Reading a minibinder's interface with SenC

The target is the electron transporter SenC from the Pseudomonas putida group: MLKDQNGRELRFYSDVLKDKVVMLNVIFTHCNDACPLITRKLREVRDAMGPELAGQVTFVSLSSDPLNDTPEALKAFAQKQGVDEPNWLFLTGDKANVDLVLGRLGQFLPSPEQHSTQLIAGDVAGKRWSKIRPDAPPVAIAQRMQLLAQPLAGR

The starting design is an 88-residue minibinder: MKHLSIELVKRSEDKYNIYYIFNITLKDGDKIVRLTDFKVMYNKELGSIFLDFEGKAYAVDKLSNFEEQKEVYSKLFDVVEKEIERLQ

A model of the two together, with the target as the first chain:
Amino acid sequence: MLKDQNGRELRFYSDVLKDKVVMLNVIFTHCNDACPLITRKLREVRDAMGPELAGQVTFVSLSSDPLNDTPEALKAFAQKQGVDEPNWLFLTGDKANVDLVLGRLGQFLPSPEQHSTQLIAGDVAGKRWSKIRPDAPPVAIAQRMQLLAQPLAGR
Amino acid sequence: MKHLSIELVKRSEDKYNIYYIFNITLKDGDKIVRLTDFKVMYNKELGSIFLDFEGKAYAVDKLSNFEEQKEVYSKLFDVVEKEIERLQ
């Protein structure tokens, strides 16, 4: 069980991921340089998608430091970055629950001791995910999201 | 776009995930995209693959043309999915 920046309780798979195309990154709110920069990059990616594709994507920013990142701290961060939107979830929760989510996704999620700017994109129903370098051009990242949002060819 | 080769380098597993390392060579027109020690994770709970490009993946990201990048990523998913199904 996790909480978003509005205090709403959410199950990571069933409430956040299921049947969604997602763009996920890892943050913590006392990250003064890298987290604001990557968040602004994701805004540029969203803009490059255009409104139709952006409406199909759920953005998810998962706290790596849940003891310090309260829902209120995440709300303030999202507001400061201009990304406090209904389709952009900033998630925190009990440390055990956050660590469980990180462990289930394996090594794709960075540790809290590393200032990570890595992006993880996925078509959850299609079971296809990729780790994306944030230094790629925003329009190139948007194109990868378009690929993920397309229905899978038959098997 | 054509697939040229995929070779399993290493396989390991924990409670939640199966980890693969592949060597993959793809041809894209006159360009050859080589991904050495390409990490893939299969998540057992989600039934999903995760392609991890790390610092080795920027060869794909350096392609300046969106259509080239899109085609390469689509082919990588296809090739990896098929190989994992074959290995399972």

The site centers on a SenC strand, Lys127 to Ile132, which pairs with a binder strand. One flanking SenC helix carries Arg104, and another carries Arg144 and Leu147. All structures and binding effects here are computed estimates, untested by experiment.

Each step alters the parent sequence, meaning the best design so far. Swapped residues belong to the binder; Tyr13 and everything numbered 100 or above belong to SenC.

Q: Step 1 changes aspartate 52 to glutamate, where the binder strand forms a salt bridge with SenC's Lys131. Is this a predicted gain or loss for binding?

A: Seemingly neither. Glu52 keeps the bridge, suggesting that flexible Lys131 accommodates either length of acid. The parent sequence stays.

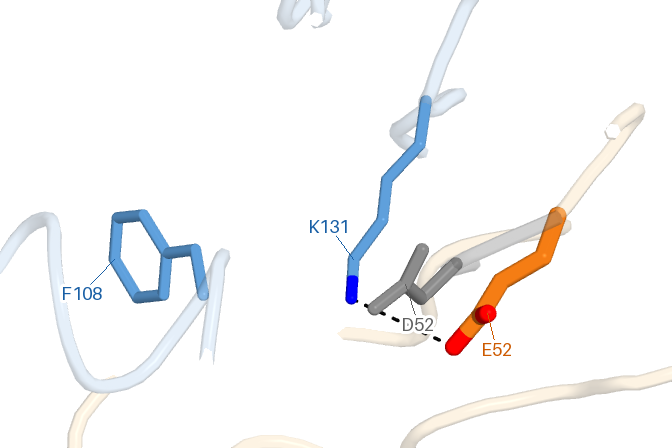
Aspartate 52 to glutamate near Phe108 and Lys131, with the old side chain gray, the new one orange and target residues blue. Each close-up shows one of several predicted models, with close polar atoms joined by dashes; the text follows the consensus of the predictions, so the two can differ.

Q: Step 2 changes lysine 56 to phenylalanine, at a helix position with no steady SenC contact. In which direction does modeled binding move?

A: Sharply upward, and the swap is kept. Phe56 only grazes Leu147, but the binder shifts, bringing Phe53 against Ile132 and Met41 and Phe50 against Lys131, while Asp61 loses its bridge to Arg144. A nonpolar ring probably suits this neighborhood better than a charge, though its light contact hardly explains so large a gain.

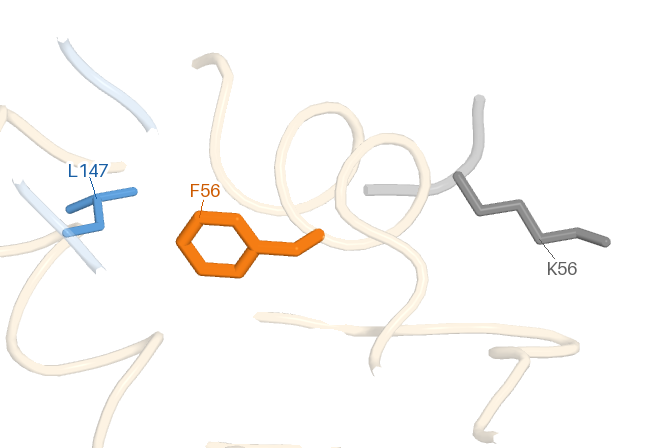
Lysine 56 to phenylalanine near Leu147, with the old binder laid onto the new pose.

Q: Step 3 changes glutamate 54 to glutamine. This helix residue lies against Arg133, hydrogen-bonds to its backbone and bridges to Arg144. What does the swap do to the complex's predicted strength?

A: Nothing notable, so it is dropped. Gln54 still rests on Arg133 but loses both polar links, implying that the charge is dispensable.

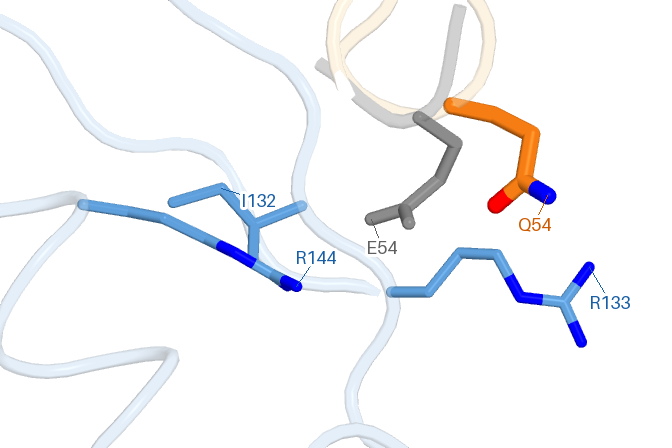
Glutamate 54 to glutamine beside Ile132, Arg133 and Arg144.

Q: Step 4 changes tyrosine 16 to arginine and serine 48 to glutamate. Loop residue Tyr16 touches Leu100, Gly103 and Arg104, and strand residue Ser48 touches Lys127. Is the pair worth pursuing?

A: No, it is predicted to bind far worse. No reliable pose emerges, so its contacts are unknown. Replacing a ring with a positive charge beside Arg104 could be costly, but neither swap is tested alone.

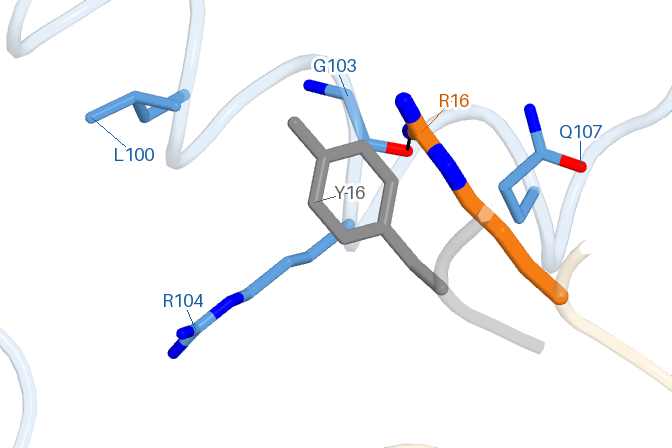
Tyrosine 16 to arginine, with Leu100, Gly103, Arg104 and Gln107.

Q: Step 5 changes aspartate 78 to glutamate, altering a helix residue bridged to Arg128. Where does the variant land relative to the parent sequence?

A: On par in the prediction, and it is not kept. Glu78 only brushes Arg128. Nearby Glu81 also pairs with that arginine, which may cushion the loss.

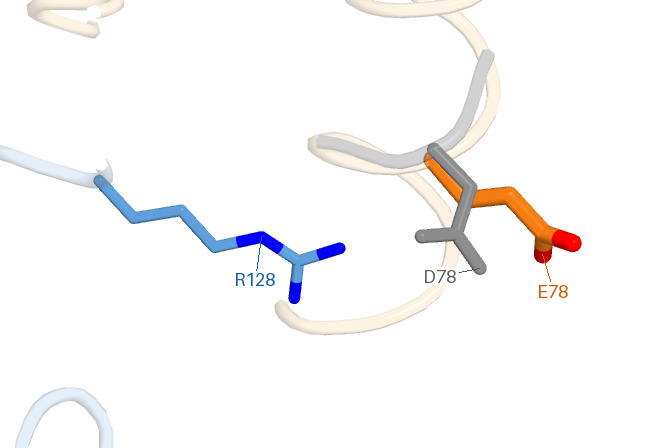
Aspartate 78 to glutamate beside Arg128.

Q: Step 6 changes isoleucine 49 to leucine and leucine 51 to glycine. Their backbones hydrogen-bond to the SenC strand, Ile49 at Lys127 and Trp129, Leu51 at Trp129 and Lys131. Gain or loss?

A: A large predicted loss, so both are discarded. The backbone bonds survive, but Met41 and Phe50 leave Lys131. Glycine may loosen the strand and remove supporting bulk, although Leu49 could share the blame.

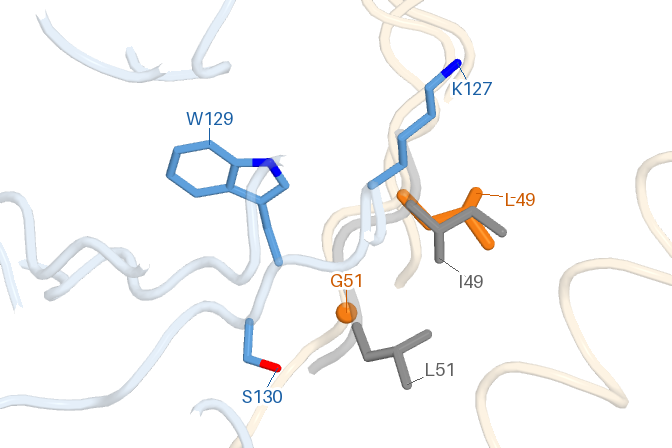
Isoleucine 49 to leucine and leucine 51 to glycine opposite Lys127, Trp129 and Ser130.

Q: Step 7 changes phenylalanine 50 to isoleucine and glutamate 54 to serine. Strand residue Phe50 lies against Ile120, Trp129 and Lys131, while Glu54 engages Arg133 and Arg144. Which way does modeled binding go?

A: Steeply downward, and the pair is dropped. Ile50 loses Ile120 and picks up Phe108 and Ser130, while Ser54 only rests on Arg133. The binder shifts, pulling Tyr16 off Gly103 and Arg104. Either smaller side chain might unsettle the fit.

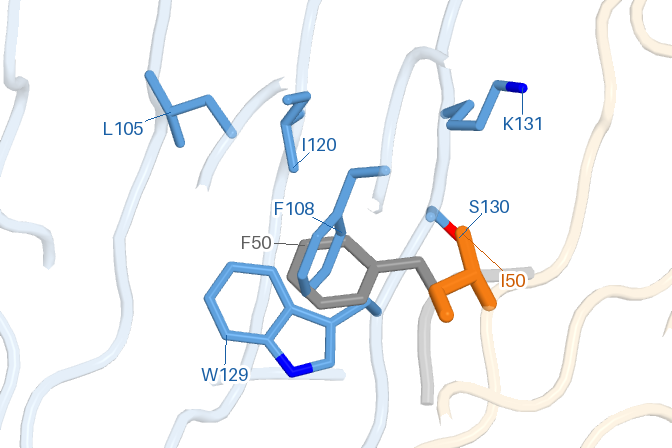
Phenylalanine 50 to isoleucine among Leu105, Phe108, Ile120 and Trp129 to Lys131.

Q: Step 8 changes glutamate 81 to alanine, at the other helix position bridged to Arg128. What happens to the strength of the complex?

A: Nothing notable is predicted, and the parent sequence stays. Ala81 makes no lasting contact, but binder Ser74 gains a hydrogen bond to Arg128. With Asp78 also present, one acid seems enough.

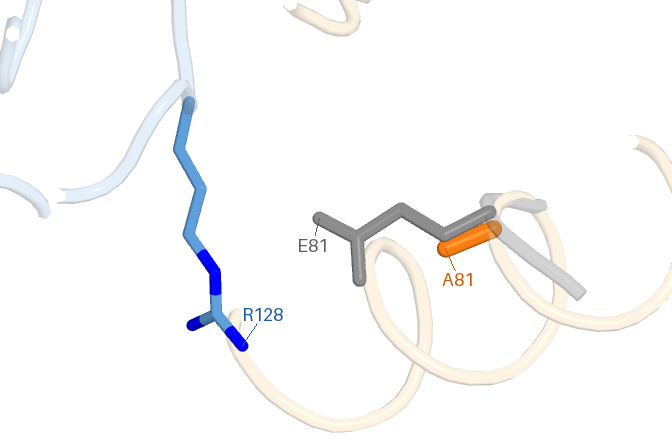
Glutamate 81 to alanine near Arg128.

Q: Step 9 changes glutamate 45 to glutamine, in a loop where it forms a salt bridge with Arg104. Is this worth pursuing?

A: No, predicted binding is much worse. Gln45 merely skims Arg104 and Gln107, Tyr16 leaves Arg104, and binder Asn17 loses its bond to the Gly103 backbone. Since the side chain's size hardly changes, the charge likely anchors this flank.

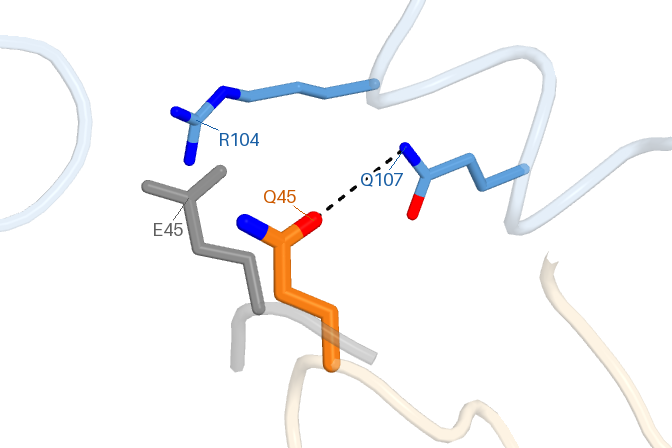
Glutamate 45 to glutamine near Arg104 and Gln107.

Q: Step 10 changes glutamate 54 to valine, revisiting the partner of Arg133 and Arg144. Where does this variant land?

A: Far below the parent sequence in predicted binding, so it is dropped. Val54 touches Arg133 without polar links, and the binder shifts, separating Tyr16 from Gly103 and Arg104. Glutamine was tolerated, so the likely trouble is a short, branched, nonpolar side chain in a polar helix position.

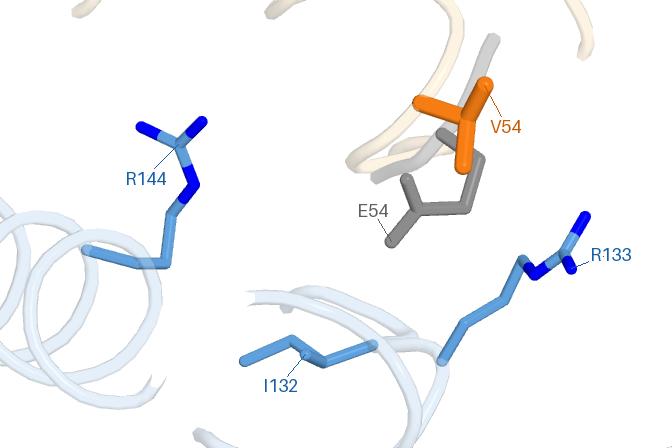
Glutamate 54 to valine beside Ile132, Arg133 and Arg144.

Q: Step 11 changes phenylalanine 53 to alanine. This helix residue touches Ile132, Arg144 and Leu147, and its backbone bonds to Lys131. Gain or loss?

A: A predicted gain, and it is carried forward. Ala53 sits against Lys131 and Ile132. Phe56 now reaches Arg144, Asp61 regains its bridge there, and Glu54 moves its bridge to Arg133. Removing the ring may relieve crowding and let neighbors settle.

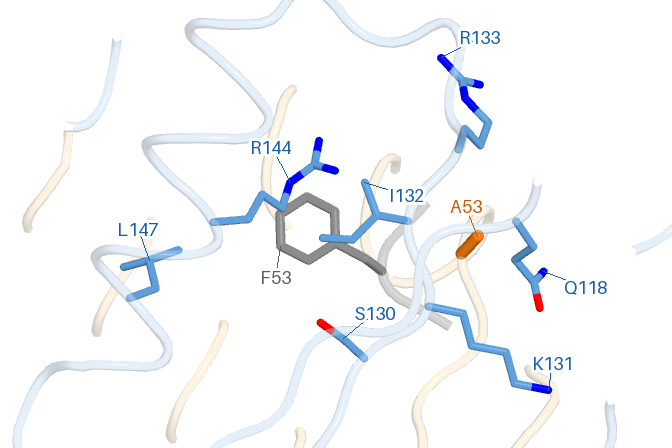
Phenylalanine 53 to alanine near Lys131, Ile132, Arg133, Arg144 and Leu147.

Q: Step 12 changes asparagine 43 to glutamate, where a binder strand hydrogen-bonds to the Arg104 backbone. In which direction does modeled binding move?

A: In neither, so the swap is left behind. Glu43 lies against Arg104 without that bond or a salt bridge. A second acid beside Glu45 apparently adds little.

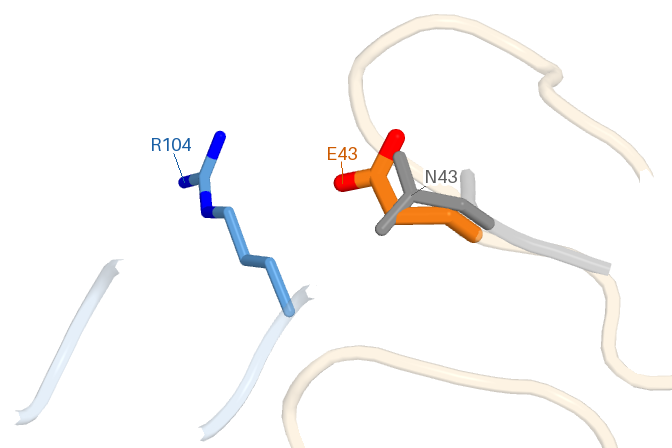
Asparagine 43 to glutamate beside Arg104.

Q: Step 13 changes aspartate 61 to glutamate and lysine 70 to tyrosine. Loop residue Asp61 bridges to Arg144, and helix residue Lys70 rests on Leu147. What does the pair do to the complex?

A: It weakens the modeled complex and is discarded. Tyr70 keeps Leu147 and adds Gln150, while Glu61 loses steady contact. The missing bridge may matter, but step 2 improved without it, so the cause remains unclear.

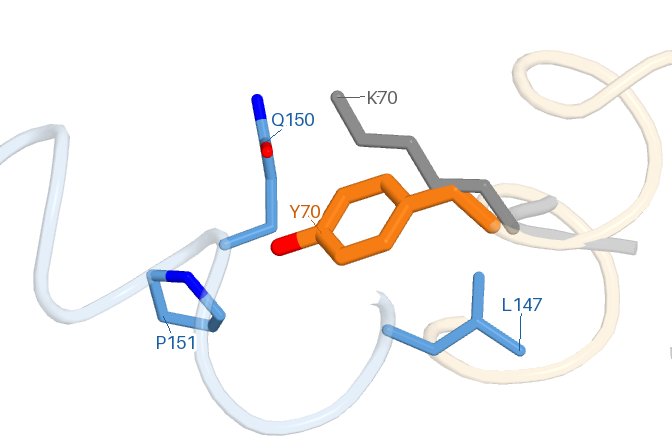
Lysine 70 to tyrosine near Leu147, Gln150 and Pro151.

Q: Step 14 changes phenylalanine 38 to tyrosine and leucine 46 to glutamate. Strand residue Phe38 has no steady SenC contact, and loop residue Leu46 touches Tyr13. Is the pair worth pursuing?

A: Yes, it is predicted to bind better, and both swaps join the parent sequence. Tyr38 remains off the interface, while Glu46 keeps Tyr13 and adds a backbone hydrogen bond to Lys127. Met41 and Phe50 return to Lys131. A polar loop residue may suit this basic patch, but the credit cannot be divided.

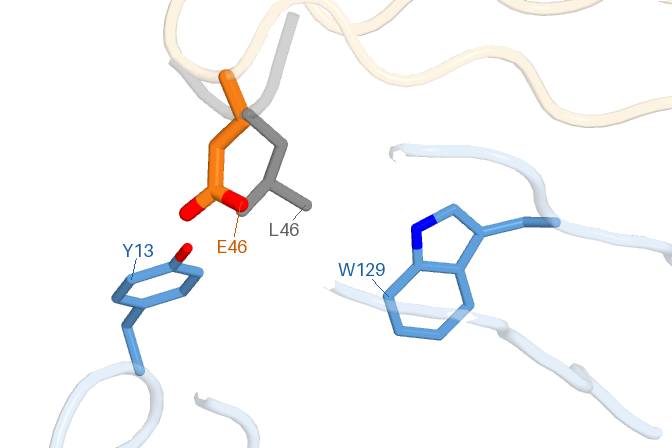
Leucine 46 to glutamate near Tyr13 and Trp129.

Q: Step 15 changes tyrosine 73 to methionine. This helix residue hydrogen-bonds to Ser130 and leans on Leu147. Where does the variant land?

A: Below the parent sequence in the prediction, so it is dropped. Met73 keeps Leu147 but loses the hydrogen bond. The position probably benefits from both a ring and a hydroxyl.

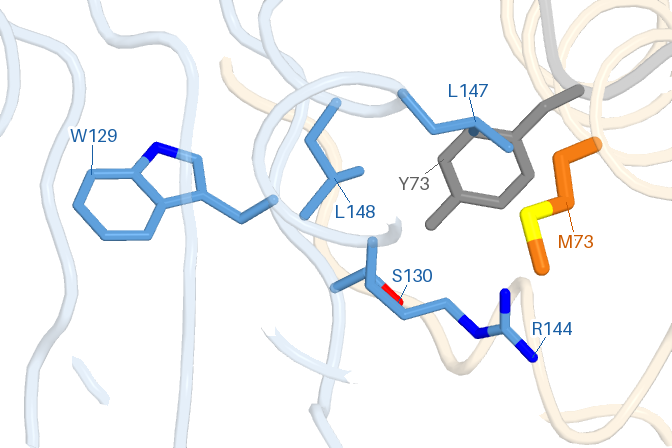
Tyrosine 73 to methionine among Trp129, Ser130, Arg144, Leu147 and Leu148.

Q: Step 16 changes leucine 51 to phenylalanine, where the backbone pairs with Trp129 and Lys131. Gain or loss?

A: A large predicted loss, and it is not kept. The pairing persists, but Ala53 leaves Arg144, Phe56 leaves Leu147 and Ser74 loses its bond to Arg128. The larger ring may push the binder's helices out of position.

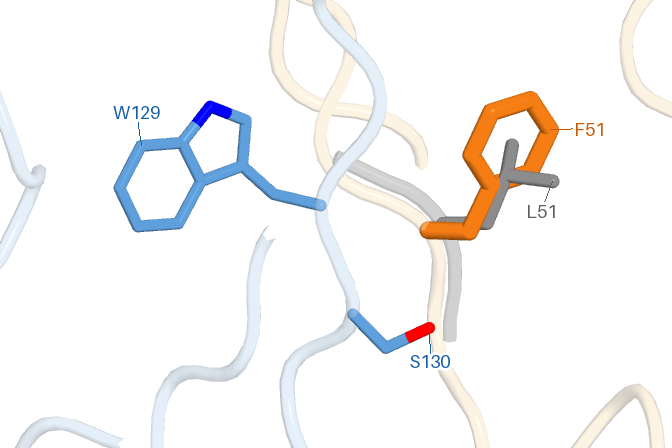
Leucine 51 to phenylalanine opposite Trp129 and Ser130.

Q: Step 17 changes phenylalanine 66 to leucine, at a helix position touching Gln143, Gln146 and Leu147. Which way does modeled binding go?

A: It holds about level, and the parent sequence stays. Leu66 retains only Gln146, suggesting that the ring's other contacts contribute little.

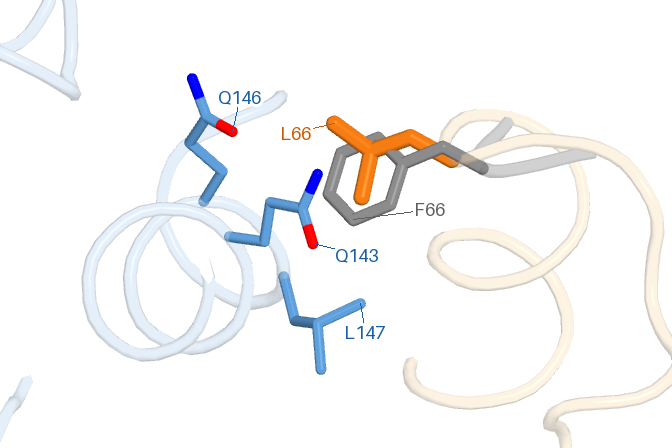
Phenylalanine 66 to leucine near Gln143, Gln146 and Leu147.

The best design carries lysine 56 to phenylalanine, phenylalanine 53 to alanine, phenylalanine 38 to tyrosine and leucine 46 to glutamate. Its modeled interface is confident, and it is predicted to bind far better than the start.

Its sequence is: MKHLSIELVKRSEDKYNIYYIFNITLKDGDKIVRLTDYKVMYNKEEGSIFLDAEGFAYAVDKLSNFEEQKEVYSKLFDVVEKEIERLQ

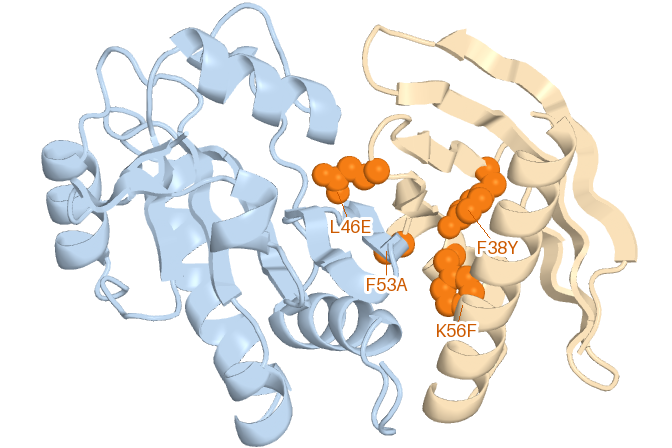
The whole final complex, with SenC pale blue, the binder pale orange and side chains that differ from the start as orange spheres.

For SenC, the predictions favor a binder strand paired with Lys127 to Lys131, with leucine at 51. On one flank they favor an acid at 45 facing Arg104. On the other they favor a small residue at 53, a long polar one at 54, phenylalanine at 56 near Leu147 and tyrosine at 73 reaching Ser130. Tyr16, Phe50 and the Tyr38 and Glu46 pair also look worth keeping, though that evidence comes only from double swaps.

Positions 43, 52, 66, 78 and 81 each tolerate the swap tried. The predictions argue against neutralizing Glu45, placing valine at 54, removing Tyr73's ring and hydroxyl, or putting phenylalanine, and possibly glycine, at 51.